Engineer: The surface this binder covers is mostly helical, a hydrophobic strip bordered by charged side chains. It belongs to an archaeal protein, the transcription regulator TrmB N-terminal domain-containing protein.

The target sequence, possibly a single domain, is: MLCTIYNLNPVDLEIFYQLAGGRTAGLDELASAVKRDRSTVHRSLQKLVGGGLGYKEVKSLKEGGYYHVYGATELSTIRKQAEQRVKDLTTSLEKMLHNFESDVRKHCCT

The starting minibinder, 64 residues long, is: MSEELKKAVERFEKLSSRFLKRLEAAPSISSKIISKPKATLKEMQKMLDNELFIIEIIEKKEKQ

A model of the two together, with the target as the first chain:
């Protein structure tokens, strides 16, 4: 997952902490655990899944029908991706500084 | 946090500091040249902070 995880709020992080380490849980279970309404928790789960910190699974009921559970992406995977994104940020900053100095020289002729 | 990551973070902070000083020292330069890099630098710092916070959470879980 190459999505940048930006603007995580305290509720998002608490939900992630609940799931980290291999636990899976449904929406209602998570809402109860963090003591927030279902819509707030659902929005947080969508952020975590979209950013690569979490995943959604479909489970079937014996009686028919389906429900969803959520879990955290494997921690080693998250760590590798975060470390790579930090390295990429540093490389991008190097390029941006170089381009800025070039732009200044063209316009100022100091 | 890995040694390689520590080096990358340290270099980011050094480059960020140099860049910010250059941006602040260039009041006569066109706002077109300054404004986008300045905004991008702020966003990159926020992105770095977020990644480091995630790594910190993971390290806490690994220690339990």
């Amino acid at each position: 997952m190459l999505c940048t995880i930006y603007n995580l709020n305290p509720v998002d992080l608490e939900i992630f902490y609940q799931l980290a380490g291999g636990r899976t849980a449904g929406l209602d279970e998570l809402a109860s655990a963090v003591k927030r309404d279902r819509s707030t928790v659902h929005r947080s789960l969508q952020k975590l899944v979209g950013g690569g910190l979490g995943y959604k699974e479909v489970k079937s009921l014996k009686e028919g029908g389906y429900y969803h559970v959520y879990g955290a992406t494997e921690l080693s995977t998250i760590r590798k991706q975060a470390e790579q994104r930090v390295k990429d940020l540093t490389t991008s900053l190097e390029k941006m500084l170089h381009n800025f100095e070039s732009d200044v020289r063209k316009h100022c002729c100091t | 946090m890995s040694e390689e990551l520590k080096k990358a973070v340290e270099r980011f902070e050094k480059l960020s500091s140099r860049f910010l000083k250059r941006l602040e020292a260039a009041p006569s330069i066109s706002s077109k040249i300054i404004s986008k890099p300045k905004a991008t630098l702020k966003e990159m710092q926020k992105m770095l902070d977020n990644e480091l916070f995630i790594i910190e959470i993971i390290e806490k879980k690994e220690k339990q």

Analyst: All the structures and outcomes here are computed predictions, untested by experiment.

Engineer: The first round puts isoleucine in place of Lys46 and glutamate in place of Ile58, both in the binder's second helix. What happens?

Analyst: It is predicted to bind worse than the start, our baseline. Position 46 makes no steady contact either way. Glu58 keeps isoleucine's contacts with target Leu75 and Ile78 and adds Phe16 and Ala20, but a charge probably suits this greasy patch poorly.

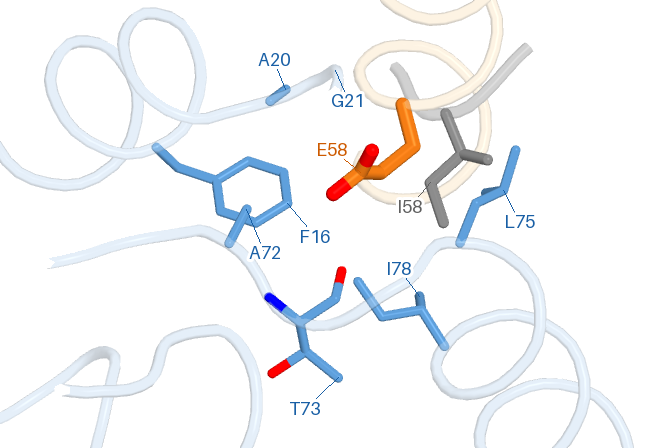
Glutamate (orange) in place of Ile58 (gray), with target residues including Phe16, Leu75 and Ile78 in blue. Only one of the repeated predictions is pictured each time, with dashes for its possible hydrogen bonds; the text follows the consensus of the predictions, so the two can differ.

Engineer: What about glutamate in place of Phe12 in the first helix, and tyrosine in place of Ile29 in the loop?

Analyst: A large predicted loss. Phe12 lies against target Leu89, Thr90 and Leu93, and Ile29 against target Val104, but the variant cannot be placed reliably. Burying a charge at 12 is a plausible cause, though the loop swap may contribute.

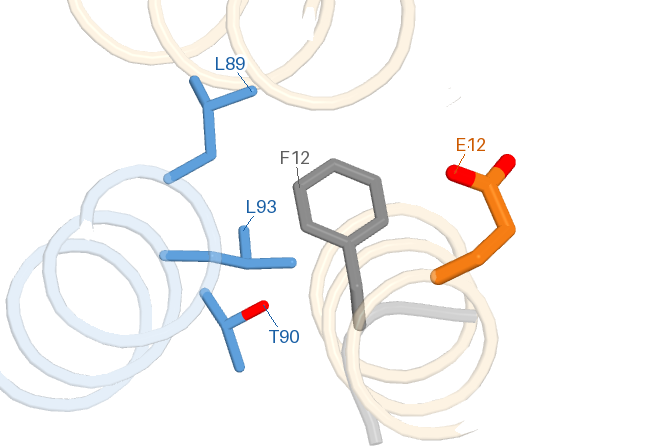
Glutamate in place of Phe12, laid onto the earlier pose beside target Leu89, Thr90 and Leu93.

Engineer: And alanine in place of Glu4, with tryptophan in place of Met44?

Analyst: Predicted binding is about the same, so the baseline stays. The first helix gives up Glu4's salt bridge to target Lys87. In the second, tryptophan meets target Leu89, Ser92, Leu93 and Met96 just as methionine does, suggesting room for bulk.

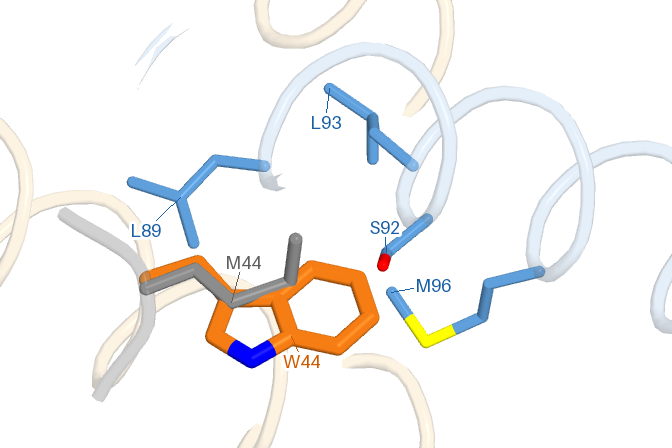
Tryptophan in place of Met44, with target Leu89, Ser92, Leu93 and Met96.

Engineer: How about methionine in place of Phe12 and alanine in place of Met47?

Analyst: It matches the baseline in silico. Met12 loses target Thr90 but keeps Leu89 and Leu93, so an aromatic ring seems optional. Ala47, in the second helix, loses target Tyr6 and still reaches Leu89.

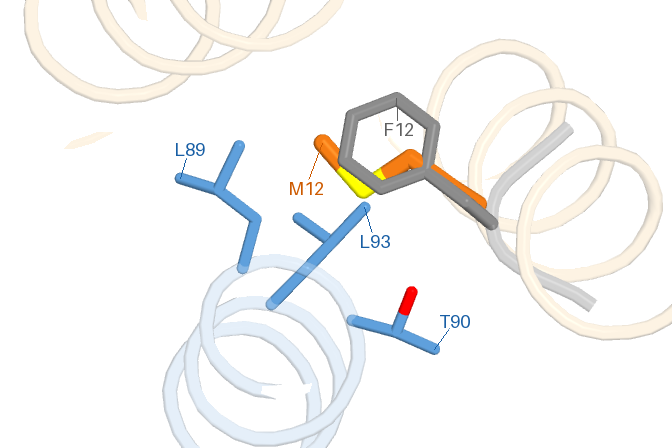
Methionine in place of Phe12, with target Leu89, Thr90 and Leu93.

Engineer: Histidine in place of Arg22, and glutamine in place of Ile58?

Analyst: That is a poorer predicted binder. Arg22, in the first helix, rests on target Phe100 and forms a salt bridge with Glu101; histidine meets target Leu97 instead. Gln58 hydrogen-bonds to the target backbone at Gly21 and Thr73, which may not repay putting a polar group beside target Leu75 and Ile78. Either swap could be responsible.

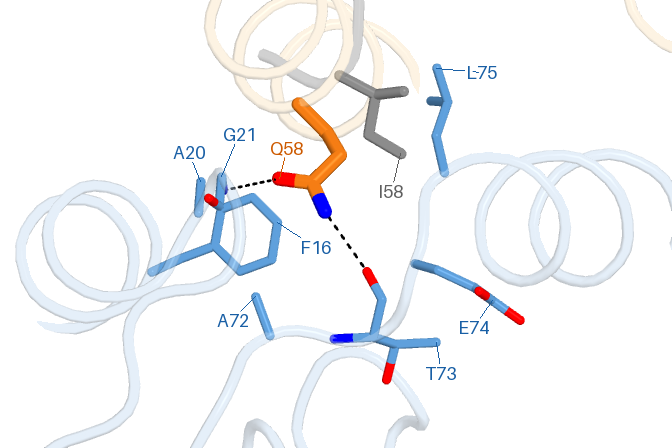
Glutamine in place of Ile58, with target Phe16, Gly21, Thr73 and Leu75.

Engineer: What comes of histidine in place of Arg11 and lysine in place of Glu51?

Analyst: The variant is predicted to bind more weakly. Each helix loses a salt bridge, Arg11's to target Glu94 and Glu51's to target Arg85. Both replacements only graze the target, and Arg85 may repel the lysine.

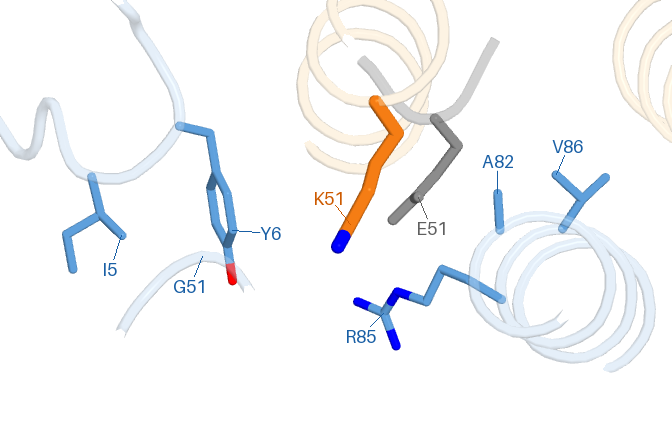
Lysine in place of Glu51, with target Tyr6, Ala82, Arg85 and Val86.

Engineer: This round has threonine in place of Pro37, aspartate in place of Glu43 and leucine in place of Ile54, all in the second helix.

Analyst: It underperforms in silico by a wide margin. Position 37 loses its faint contacts, and 43 has no steady partner before or after. Ile54 skims target Leu8, Leu53 and Ile78, whereas leucine settles against target Tyr6. The binder shifts, losing first-helix contacts with target Lys87 and Thr90. That may explain the loss, but no single swap can be blamed.

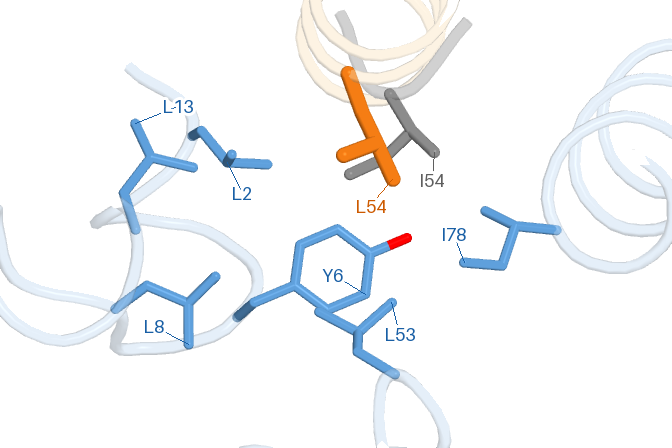
Leucine in place of Ile54, with target Tyr6, Leu8, Leu53 and Ile78.

Engineer: And histidine in place of Arg22, now with glutamate in place of Ile54?

Analyst: A predicted loss. Glu54 gains a salt bridge to target Arg85, while His22 stays on target Phe100 and trades the bridge to target Glu101 for a hydrogen bond. The cost may lie in that trade, or in bringing charge into the hydrophobic surroundings of position 54.

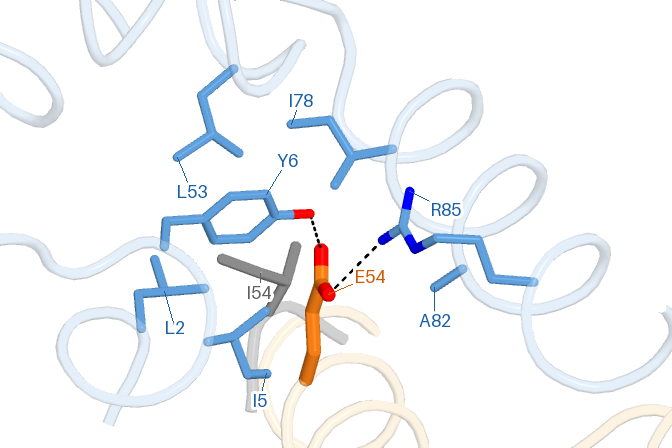
Glutamate in place of Ile54, with target Leu53, Ile78 and Arg85.

Engineer: What about tyrosine in place of Leu15 and glutamine in place of Arg18, in the first helix?

Analyst: There is little predicted change. Tyr15 keeps leucine's contacts with target Leu93 and Glu94, adding Thr90 and a hydrogen bond to Glu94, to no evident benefit. Position 18 brushes target Leu97 either way.

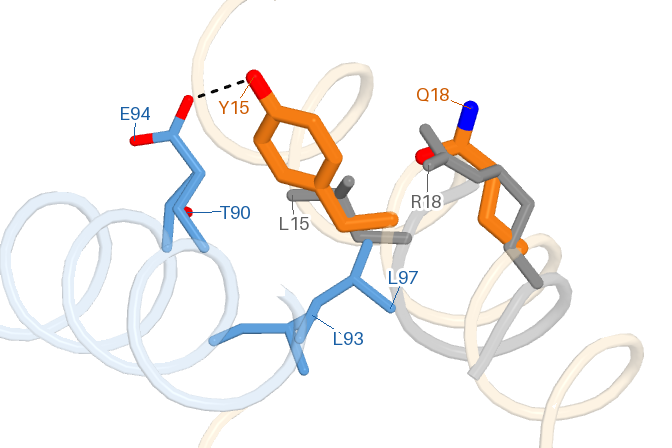
Tyrosine in place of Leu15 and glutamine in place of Arg18, with target Thr90, Leu93, Glu94 and Leu97.

Engineer: Isoleucine in place of Arg22, with glutamine in place of Glu62?

Analyst: The prediction is about level. Salt bridges to target Glu101 and Arg79 go, but Ile22 still covers target Phe100, and Gln62, late in the second helix, meets target Leu75. New packing elsewhere may compensate.

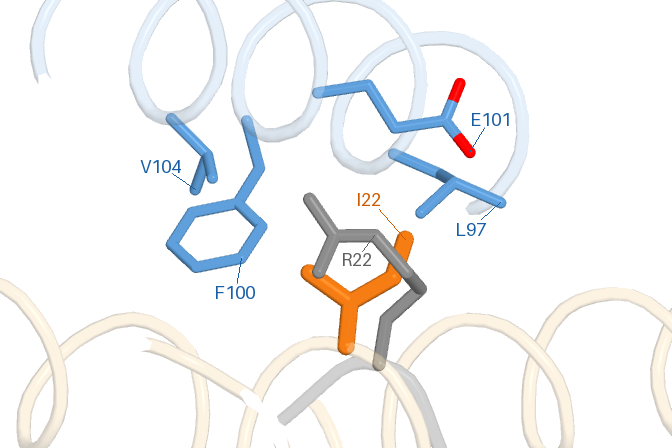
Isoleucine in place of Arg22, with target Phe100 and Glu101.

Engineer: How do valine in place of Glu59 and asparagine in place of Glu62 fare?

Analyst: Together they are predicted to bind worse. Both glutamates pair with target Arg79, whereas Val59 finds no steady partner and Asn62 hardly reaches target Leu75. Given the previous round, Arg79 seems to need at least one acid nearby.

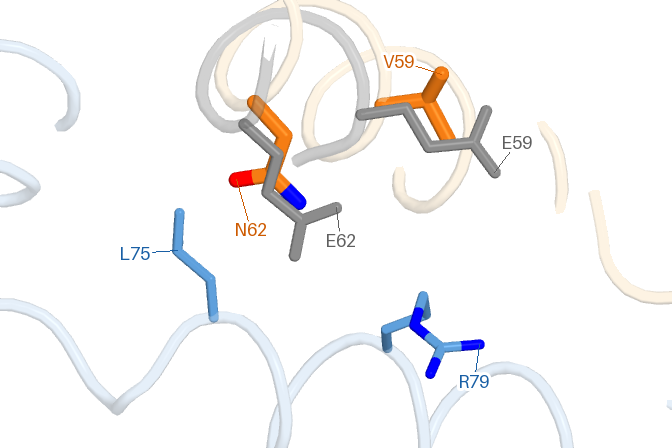
Valine in place of Glu59 and asparagine in place of Glu62, with target Leu75 and Arg79.

Engineer: What about methionine in place of Leu5, leucine in place of Phe19 and asparagine in place of Pro37?

Analyst: A predicted gain, and all three carry forward as the new baseline. In the first helix, Met5 keeps target Glu83 and Val86, while Leu19 keeps target Met96, Leu97 and Phe100 but loses Leu93. Asn37 rests on target Met96, which proline only grazes. Binder Arg18 also gains packing on target Leu97 and a salt bridge to Glu101, so the benefit may be partly indirect. No swap can be credited alone.

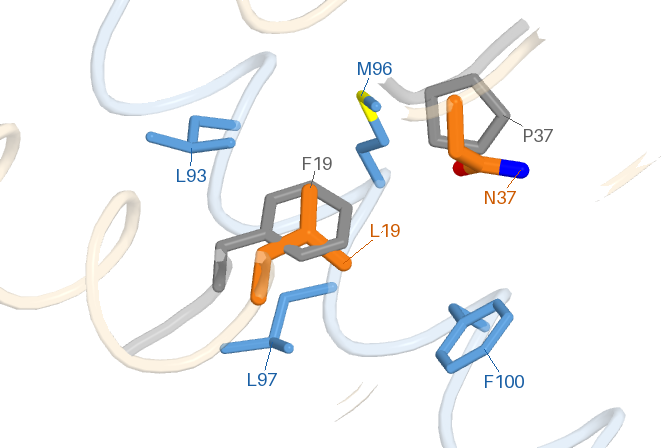
Leucine in place of Phe19 and asparagine in place of Pro37, with target Leu93, Met96, Leu97 and Phe100.

Engineer: And valine in place of Ser16, valine in place of Met44 and methionine in place of Lys61?

Analyst: It ties with the new baseline in silico and is not kept. Position 16, in the first helix, still skims target Leu93, and Val44 loses target Ser92. Met61, late in the second helix, keeps target Leu75 and exchanges Ala20 for Phe16 and Tyr17. Polar contacts lost elsewhere, including Arg18's bridge, may offset that packing.

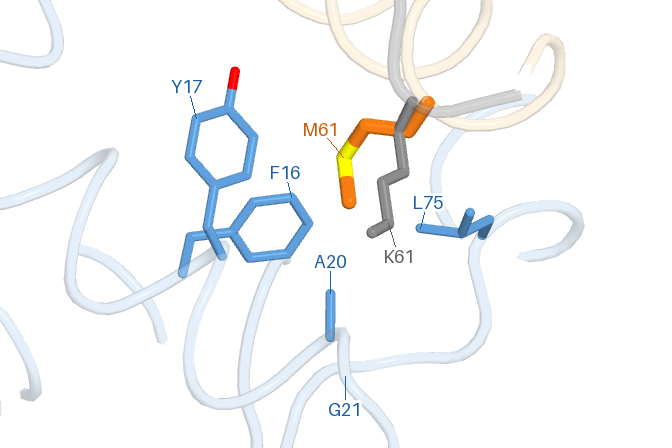
Methionine in place of Lys61, with target Phe16, Tyr17, Ala20 and Leu75.

Engineer: Asparagine in place of Arg18, asparagine in place of Ala26 and alanine in place of Glu51?

Analyst: This makes a poorer predicted binder. Asn18 loses the bridge to target Glu101, and Ala51 leaves target Arg85 and Val86 for Tyr6. Loop position 26 stays marginal. Both rounds that remove Glu51 lose ground, suggesting its bridge matters, though neither isolates it.

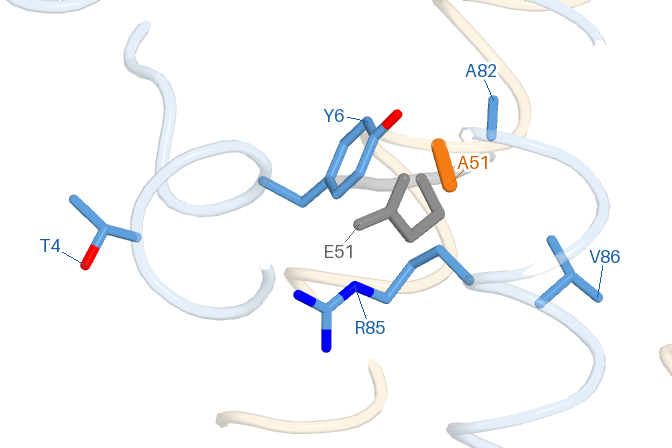
Alanine in place of Glu51, with target Tyr6, Arg85 and Val86.

Engineer: How about phenylalanine in place of Leu15 and glutamine in place of Asn37?

Analyst: Predicted binding hardly moves. Phe15 adds target Thr90 and Leu97, and Gln37 stays on target Met96. As with tyrosine, a ring at 15 seems to offer little over leucine.

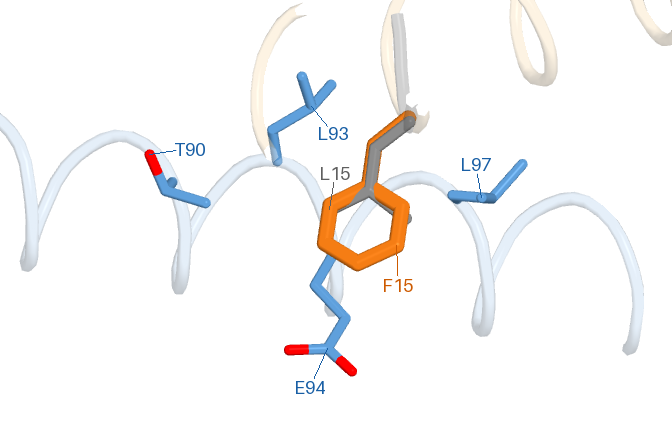
Phenylalanine in place of Leu15, with target Thr90, Leu93, Glu94 and Leu97.

Engineer: Valine in place of Ile58, with leucine in place of Lys61?

Analyst: The pair is predicted to bind more tightly, and both join the baseline. Val58 keeps target Leu75, Ile78 and Arg79. Leu61 holds target Leu75 and trades Ala20 for the rings of Phe16 and Tyr17. Nonpolar side chains plausibly suit this patch, but methionine makes similar contacts in a round with no net gain, so leucine alone cannot take the credit.

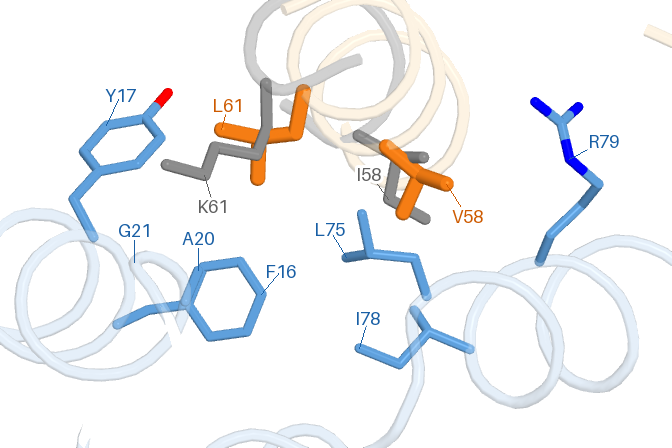
Valine in place of Ile58 and leucine in place of Lys61, with target Phe16, Tyr17, Leu75 and Ile78.

Engineer: What comes of alanine in place of Phe12 and lysine in place of Arg18?

Analyst: The design underperforms in silico. Alanine loses Phe12's packing against target Leu89 and Leu93, probably being too short for a space that methionine can fill. Lys18 keeps target Leu97 but loses the bridge to Glu101 despite its positive charge, which may also count.

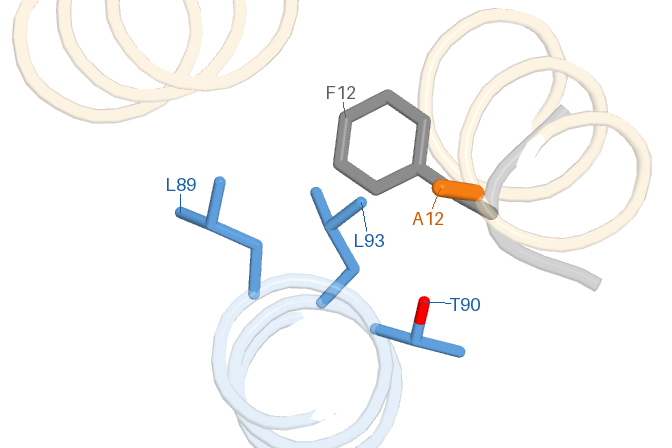
Alanine in place of Phe12, with target Leu89, Thr90 and Leu93.

Engineer: And threonine in place of Ser2, leucine in place of Met44 and leucine in place of Glu62?

Analyst: No real change is predicted, so the baseline stands. Position 2, at the binder's tip, still brushes target Glu83. Leu44 keeps target Leu93 but drops Leu89 and Ser92. Leu62 stays on target Leu75 and loses its bridge to Arg79, which binder Glu59 still serves.

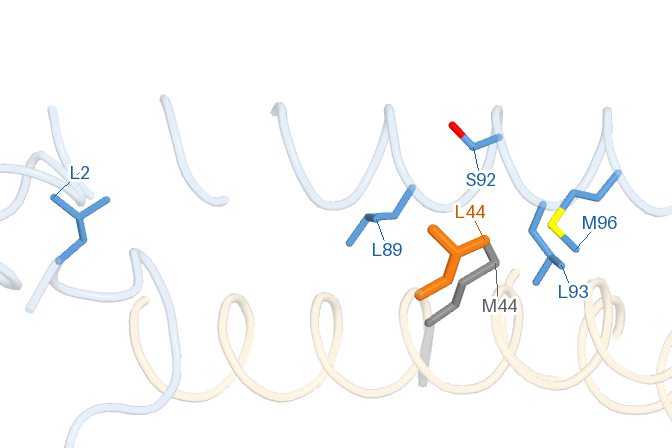
Leucine in place of Met44, with target Leu89, Ser92 and Leu93.

Engineer: Which design is best overall?

Analyst: The one carrying Met5, Leu19, Asn37, Val58 and Leu61. It is a better predicted binder than the start, with a confidently modelled interface.

Its sequence is: MSEEMKKAVERFEKLSSRLLKRLEAAPSISSKIISKNKATLKEMQKMLDNELFIIEIVEKLEKQ

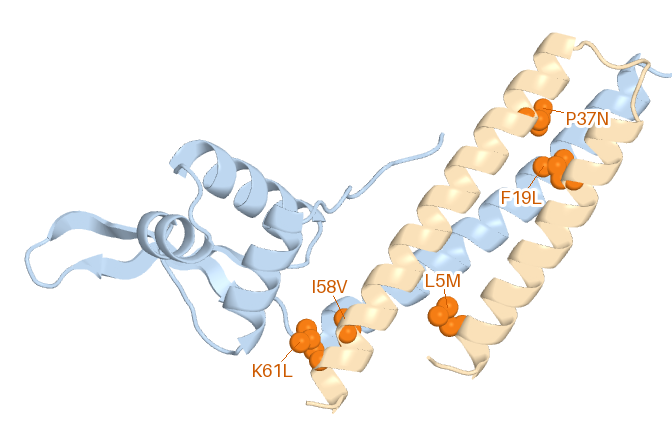
The final complex, with the target pale blue, the binder pale orange and side chains that differ from the start as orange spheres.

Engineer: So what does this target want from a binder?

Analyst: The swaps come in groups, so the lessons are inferences. The predictions favor hydrophobic side chains at binder positions 12, 15, 19 and 44, along the target strip from Leu89 to Phe100. Position 12 appears to need the bulk of phenylalanine or methionine, while 15 and 44 accept several sizes. They also favor valine at 58 with leucine at 61, against target Phe16, Tyr17, Leu75 and Ile78.

At the edges, they favor keeping Glu51 for target Arg85, Glu59 for target Arg79, and probably Arg11 and Arg18 for target Glu94 and Glu101. The bridges from binder Glu4 and Glu62 look expendable. The predictions weigh against a charged or tiny residue at 12, polar residues at 58, histidine at 22, leucine or glutamate at 54, and leaving target Arg79 without an acidic partner.